Biochemist: This site mixes acidic side chains, tyrosine rings and exposed backbone, so a binder must handle charge, packing and hydrogen bonding together. The target is a KTSC domain-containing protein from Comamonadaceae, and the binder is a nanobody, numbered sequentially.

Target: MHYDKSLHRDHVKSEAVRSIGYDEREWVLQVRFNNGKLYNYFRVPPHEFHALRGAESIGAYLNREIKPYYEYEEAETEASGG

Starting binder: QVQLQESGGGLVQAGGSLRLSCAASGNISGIYYMGWYRQAPGKERELVAGIFKSGRTHYADSVKGRFTISRDNAKNTVYLQMNSLKPEDTAVYYCAVGRDRGSLRASGFRYWGQGTQVTVSS

Folding the sequences together gives this model.
């Protein structure tokens, strides 16, 4: 899977996650981690994104509900501009 | 159209093993992920194990360490090796496959098998 867009991302308060963004047309969740890595998660429906965004712990939700269930790939950091 | 053929179910004593197989045929181009769900009487269908085209896997907590999912891409076949079986594993087991980039959530699976009964006696 390949996804080249750099999404607008909102900063979040989390020990692991710096910012999250979402492409409603393609159903792509894009996550910038505090270690600088950028990941795309595929086929994430809007209701799952809203649940992640509203979670008490965004990092815990991501690890428990997103990473196990959705295909993902690391995005190229330089190509995304940050 | 994708057709799924499941096999390997049956009756087994607690502590025993079974191996489920599910072969996909028909228009199989673009199958990206495969999985096993199960449904016990009076319960909702639940994910047991899933495997992505990349080989990455996920297991329900209740089966980790006892069950192993694998796939043979040349045969378009997914397997579930079930060891140390418990009466709580008794259920109808469903094979499922999905196209496109993926989700192991039930809504992410486009095609479902008819199910195979696994019964674990105490």
């Amino acid at each position: 899977m390949h996804y080249d867009k750099s999404l607008h991302r909102d900063h979040v308060k989390s020990e692991a996650v710096r910012s999250i963004g979402y492409d409603e047309r393609e159903w792509v969740l894009q996550v910038r981690f505090n270690n600088g890595k950028l990941y795309n998660y595929f086929r994430v429906p809007p209701h799952e994104f809203h649940a992640l965004r509203g979670a008490e712990s965004i990092g815990a939700y991501l690890n428990r509900e997103i990473k196990p269930y959705y295909e993902y790939e690391e995005a190229e950091t330089e190509a995304s501009g940050g | 159209q994708v057709q799924l053929q499941e096999s390997g179910g049956g009756l087994v004593q607690a502590g025993g093993s079974l191996r489920l197989s599910c072969a996909a045929s028909g228009n199989i181009s673009g199958i990206y992920y495969m999985g096993w769900y199960r449904q016990a009487p009076g319960k909702e269908r639940e994910l047991v194990a899933g495997i992505f085209k990349s080989g990455r896997t996920h297991y329900a907590d209740s089966v980790k360490g006892r069950f192993t999912i694998s796939r043979d891409n040349a045969k378009n076949t997914v397997y579930l090796q079930m060891n140390s079986l418990k009466p709580e594993d008794t259920a109808v087991y469903y094979c499922a496959v999905g196209r496109d980039r993926g989700s192991l959530r039930a809504s992410g699976f486009r095609y479902w098998g008819q199910g195979t009964q696994v019964t674990v006696s105490s």

Structural biologist: The structures and binding effects are all computed, not measured, and may be mistaken. Every edit is on the binder, and each variant is compared with the current lead, initially the starting design.

Biochemist: What about lysine 53 to glutamate, serine 103 to tyrosine and leucine 104 to methionine?

Structural biologist: Lys53 has no steady contact. In CDR3, Ser103 rests against target Tyr70, while Leu104 packs against target Tyr69 and pairs with its backbone. The variant ranks lower, with no reliable pose. Tyrosine may be too bulky at 103, but the edits cannot be separated.

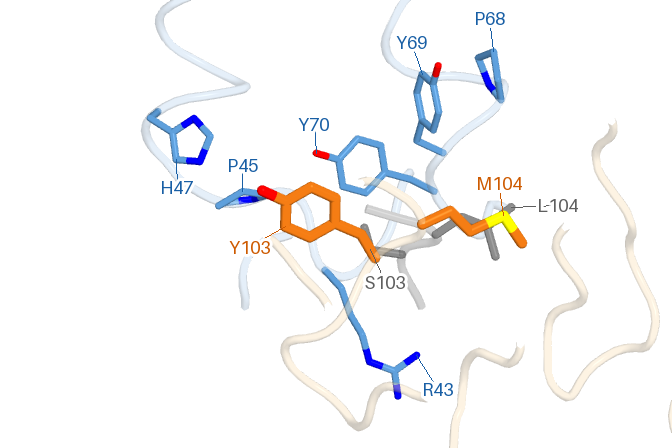
Serine 103 to tyrosine and leucine 104 to methionine near target Tyr69 and Tyr70, with old side chains gray, new ones orange and target residues blue. In every panel, a dashed line is a polar contact in that particular model; a bond that most other predictions lack is treated as absent in the text.

Biochemist: And arginine 101 to glycine with arginine 105 to glycine?

Structural biologist: In CDR3, Arg101 touches target Met1 and Phe42. Arg105 forms salt bridges with target Glu48 and Glu65, hydrogen-bonds to Glu65's backbone and lies against Tyr69. This ranks far lower, and its placement is uncertain. Glycines probably forfeit the charge pairing and loosen the loop.

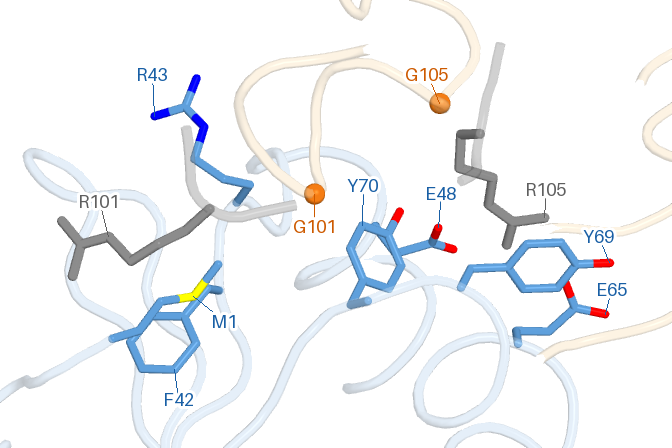
Arginines 101 and 105 to glycine, overlaid near target Met1, Phe42, Glu48 and Glu65.

Biochemist: Leucine 104 to alanine with arginine 105 to proline?

Structural biologist: Both original residues touch target Tyr69, and Arg105 also holds the glutamates. The pair ranks far lower, without a dependable pose. Alanine offers less packing surface, and proline lacks charge and may distort the neighboring backbone pairing.

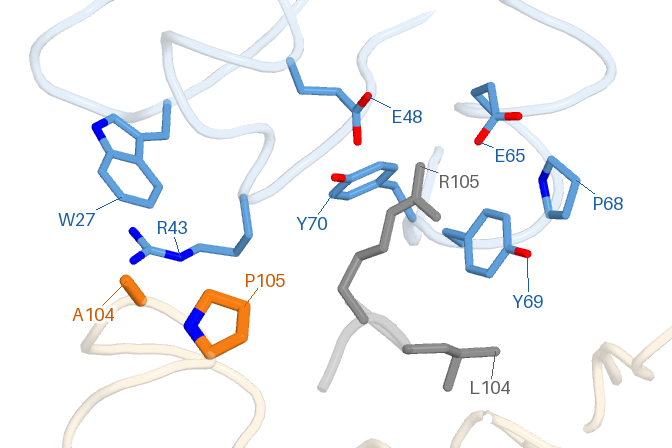
Leucine 104 to alanine and arginine 105 to proline, overlaid near target Glu48, Glu65 and Tyr69.

Biochemist: How about arginine 101 to tyrosine, glycine 102 to asparagine and leucine 104 to valine?

Structural biologist: Arg101 meets target Met1 and Phe42, while Gly102 and Leu104 pair with the backbones of target Glu71 and Tyr69. Together the edits rank far lower. No convincing pose emerges; perhaps shorter, beta-branched valine fits Tyr69 poorly.

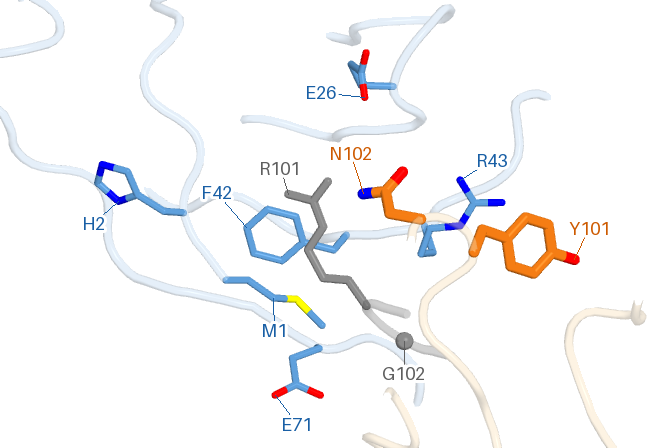
Arginine 101 to tyrosine and glycine 102 to asparagine, overlaid near target Met1, Phe42 and Glu71.

Biochemist: Glycine 102 to serine, with arginine 105 to proline?

Structural biologist: Gly102 bonds to target Glu71's backbone, and Arg105 bridges the two target glutamates. Again the variant ranks far lower, its position unresolved. Losing those salt bridges could suffice, so serine's effect is unknown.

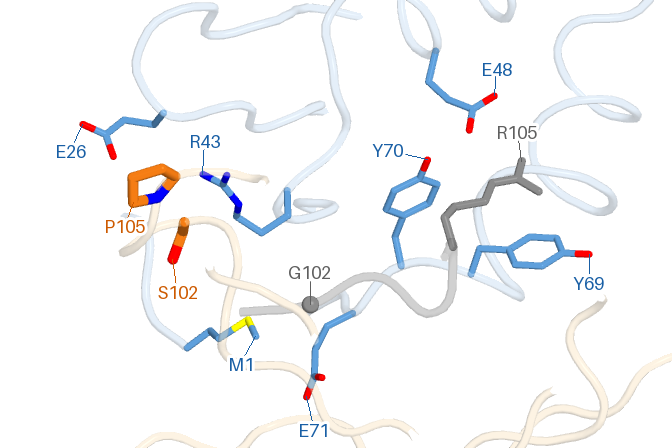
Glycine 102 to serine and arginine 105 to proline, overlaid near target Glu48 and Glu71.

Biochemist: What of arginine 56 to tryptophan and aspartate 100 to phenylalanine?

Structural biologist: Arg56, in CDR2, hydrogen-bonds to the backbone of target Lys67 and Tyr70 and leans on Tyr72. Asp100, in CDR3, only grazes target Met1. This ranks far lower, with no trustworthy pose. Tryptophan probably cannot replace arginine's flexible reach and multiple hydrogen-bond donors.

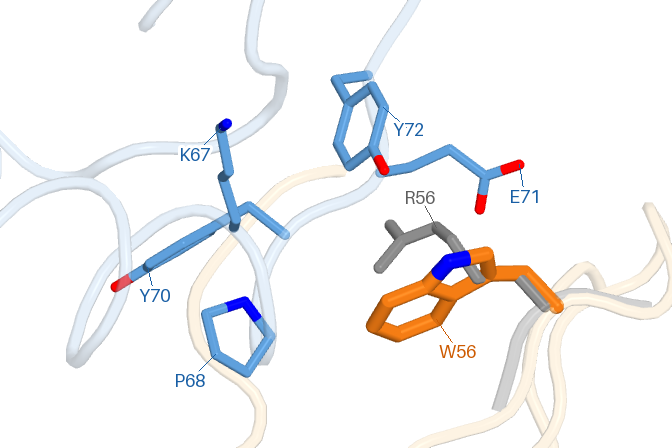
Arginine 56 to tryptophan, overlaid near target Lys67, Tyr70 and Tyr72.

Biochemist: Phenylalanine 52 to isoleucine with arginine 56 to tyrosine?

Structural biologist: Phe52, also in CDR2, covers target Tyr70 and Glu71, beside Arg56's backbone contacts. The result ranks far lower and cannot be placed confidently. Giving up both a broad ring and a guanidinium group plausibly undermines this edge of the interface.

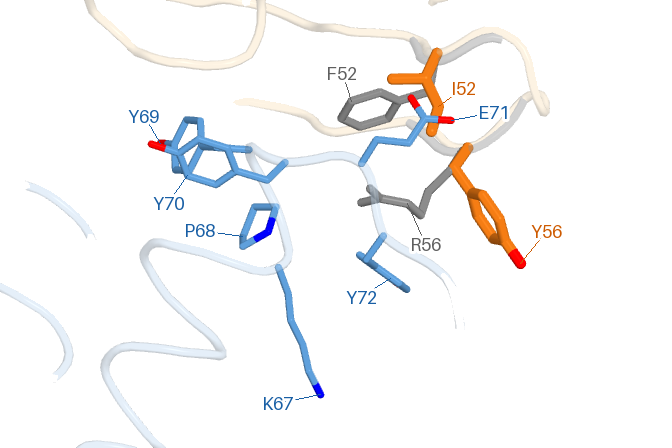
Phenylalanine 52 to isoleucine and arginine 56 to tyrosine, overlaid near target Tyr70, Glu71 and Tyr72.

Biochemist: Tyrosine 33 to asparagine, lysine 53 to arginine and arginine 105 to lysine?

Structural biologist: Neither Tyr33 in CDR1 nor Lys53 in CDR2 has a steady contact; Arg105 engages target Glu48, Glu65 and Tyr69. The variant ranks far higher and becomes the current lead. Lys105 keeps those contacts, while Asn33 and Arg53 make no lasting ones.

The pose shifts, however. Binder Tyr32 now meets target Arg43, and binder Ser54 hydrogen-bonds to target Glu71. Binder Arg56 trades the backbone of target Lys67 and Tyr70 for that of Tyr72, and binder Arg101 leaves target Met1. The new seating may explain the gain, but no single edit can be credited.

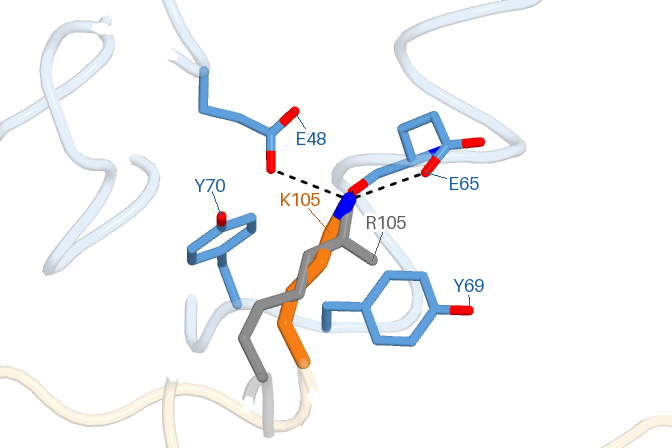
Arginine 105 to lysine beside target Glu48, Glu65, Tyr69 and Tyr70.

Biochemist: From that lead, isoleucine 28 to threonine and glycine 102 to lysine?

Structural biologist: Ile28, in CDR1, makes no steady contact, and Gly102 now just brushes target Arg43. This ranks higher, so both edits join the current lead. Thr28 has no steady partner either, but Lys102 packs against target Met1 and Arg43. Binder Tyr32 and Asp100 lose their contacts with Arg43, and binder Arg101 loses one with target Trp27. Since lysine and arginine share a charge, any benefit at 102 likely comes from packing along lysine's hydrocarbon stem.

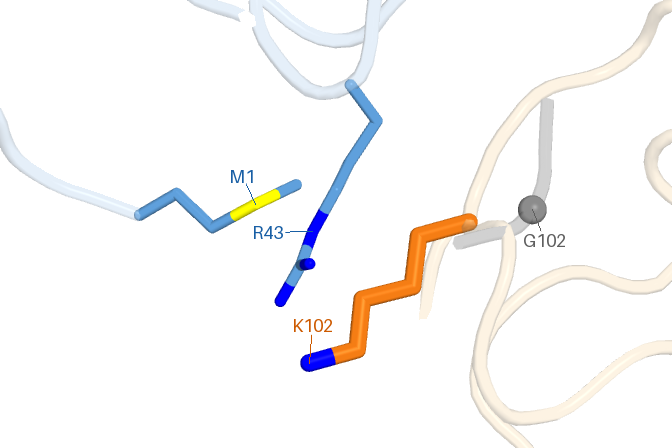
Glycine 102 to lysine beside target Met1 and Arg43.

Biochemist: Leucine 104 to tyrosine with lysine 105 to phenylalanine?

Structural biologist: Leu104 still pairs with target Tyr69, and Lys105 bridges the glutamates while lying against target Tyr69 and Tyr70. The pair ranks far lower, lacking a credible pose. Two rings may crowd the loop, and neither offers a positive charge.

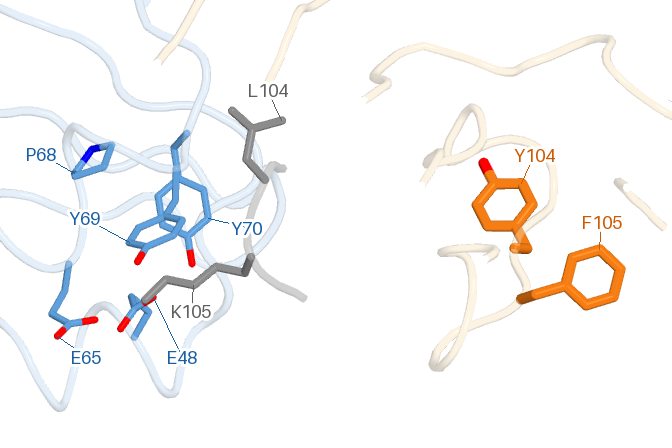
Leucine 104 to tyrosine and lysine 105 to phenylalanine, overlaid near target Glu48, Glu65 and Tyr69.

Biochemist: Asparagine 33 to phenylalanine, leucine 104 to alanine and lysine 105 to proline?

Structural biologist: Asn33 has no regular partner; the other two hold target Tyr69 and the glutamates. This too ranks far lower, with placement unclear. It echoes the earlier alanine and proline pair, so Phe33 need not be responsible.

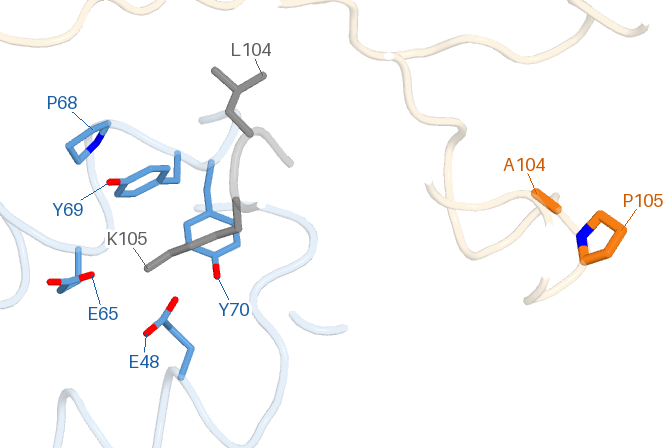
Leucine 104 to alanine and lysine 105 to proline, overlaid near target Glu48, Glu65 and Tyr69.

Biochemist: Tyrosine 32 to phenylalanine, phenylalanine 52 to aspartate and serine 103 to threonine?

Structural biologist: Tyr32, in CDR1, touches target Met1 and hydrogen-bonds to Glu71. Phe52 covers target Tyr70 and Glu71, and Ser103 adjoins Tyr70. The trio ranks far lower, and no firm pose results. Aspartate may repel Glu71, while Phe32 lacks the hydroxyl that probably bonded to it.

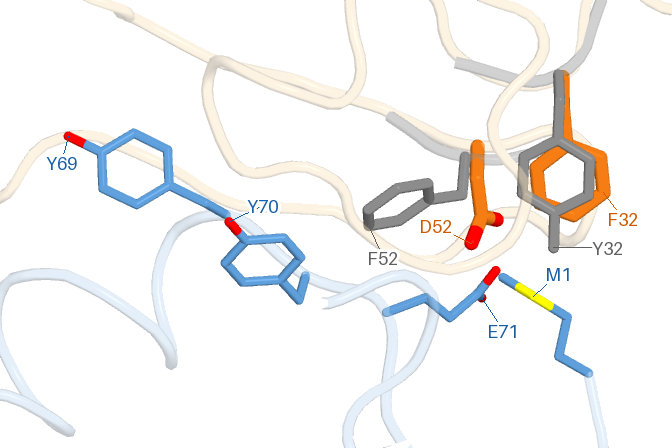
Tyrosine 32 to phenylalanine and phenylalanine 52 to aspartate, overlaid near target Met1, Tyr70 and Glu71.

Biochemist: Arginine 56 to isoleucine, leucine 104 to methionine and lysine 105 to serine?

Structural biologist: Arg56 packs and hydrogen-bonds with target Tyr72, Leu104 holds target Tyr69, and Lys105 the glutamates. The combination ranks far lower, with an unreliable pose. Two polar anchors presumably go at once, obscuring methionine's effect.

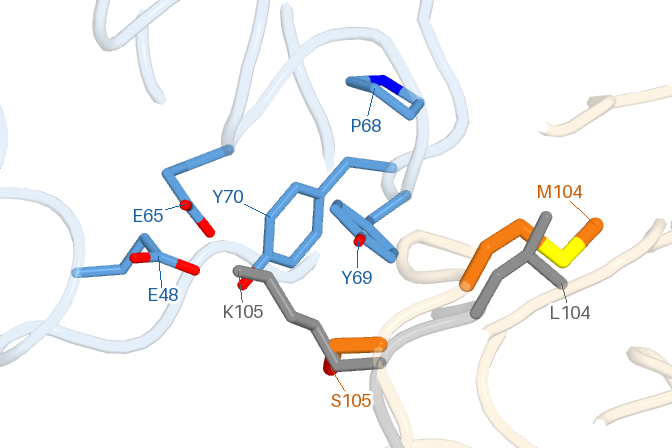
Leucine 104 to methionine and lysine 105 to serine, overlaid near target Glu48, Glu65 and Tyr69.

Biochemist: Serine 103 to isoleucine with leucine 104 to asparagine?

Structural biologist: The originals sit against target Tyr70 and Tyr69, respectively. The variant ranks far lower and finds no clear position. Isoleucine may crowd Tyr70, and polar asparagine is likely a poorer partner for Tyr69's ring.

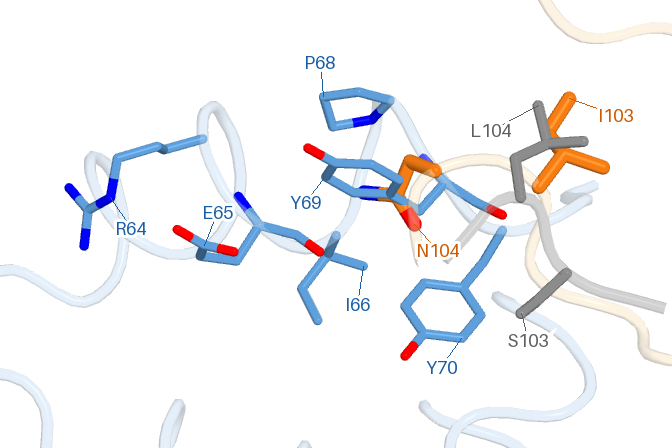
Serine 103 to isoleucine and leucine 104 to asparagine, overlaid near target Tyr69 and Tyr70.

Biochemist: Tyrosine 32 to isoleucine, lysine 102 to arginine and leucine 104 to valine?

Structural biologist: Tyr32 contacts target Met1 and Glu71, Lys102 target Met1 and Arg43, and Leu104 target Tyr69. This ranks far lower, its pose in doubt. Isoleucine's side chain cannot hydrogen-bond and valine has less reach, so arginine may not be the cause.

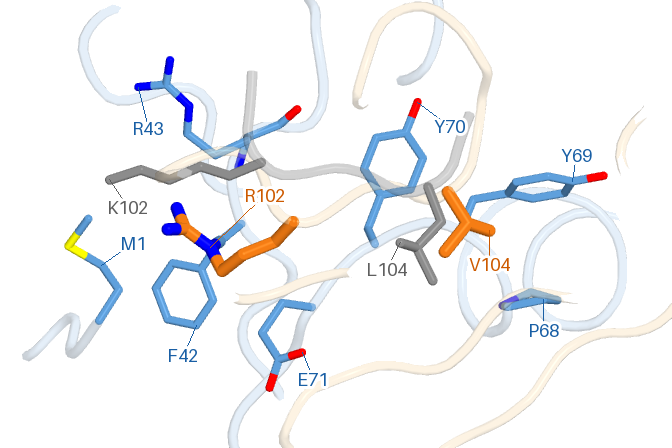
Lysine 102 to arginine and leucine 104 to valine near target Met1, Arg43 and Tyr69.

Biochemist: Glycine 30 to serine with lysine 102 to alanine?

Structural biologist: Gly30, in CDR1, has no steady contact, while Lys102 lies against target Met1 and Arg43. The variant ranks far lower. Ser30 gains no partner, and Ala102 only skims Arg43. Binder Arg101 moves onto Met1 and Arg43, and binder Arg56 loses a hydrogen bond to target Tyr72. Lost lysine packing plausibly contributes, though serine could also alter CDR1's shape.

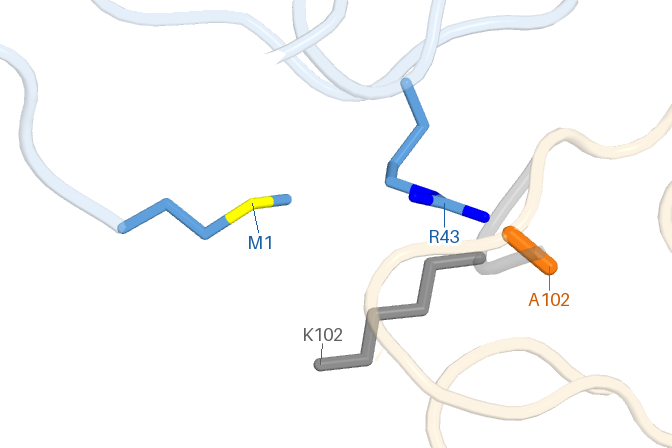
Lysine 102 to alanine beside target Met1 and Arg43.

Biochemist: Which design is best overall?

Structural biologist: The current lead, carrying Thr28, Asn33, Arg53, Lys102 and Lys105. It ranks far higher than the start, and its predicted interface is moderately confident.

Final binder: QVQLQESGGGLVQAGGSLRLSCAASGNTSGIYNMGWYRQAPGKERELVAGIFRSGRTHYADSVKGRFTISRDNAKNTVYLQMNSLKPEDTAVYYCAVGRDRKSLKASGFRYWGQGTQVTVSS

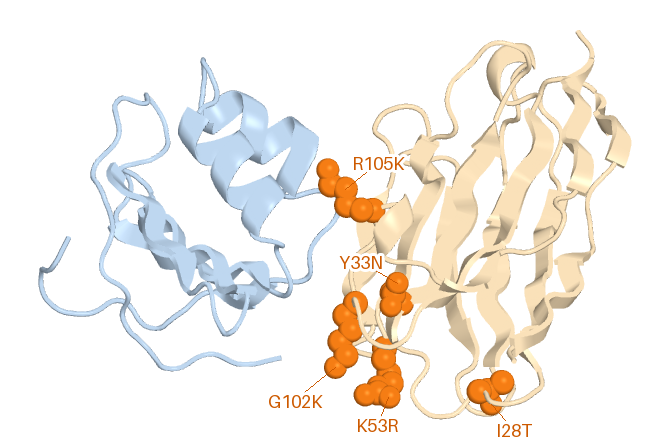
The final complex, with the target pale blue, the binder pale orange and side chains that differ from the start as orange spheres.

Biochemist: So what does this target want?

Structural biologist: In the binder's CDR3, the predictions favor a long, positive side chain at 105 for target Glu48 and Glu65, leucine at 104 against target Tyr69, small serine at 103 beside target Tyr70, and lysine at 102 along target Met1 and Arg43. Elsewhere they favor Phe52 over target Tyr70 and Glu71, Tyr32 and Ser54 hydrogen-bonding to Glu71, and Arg56 reaching target Tyr72. Binder Leu47 and His58 add packing against target Tyr69 and Pro68.

Because edits always come in groups, each preference is an inference. Still, the predictions argue against removing the charge at 105, replacing Leu104 or Arg56, enlarging Ser103, or losing the ring at 52.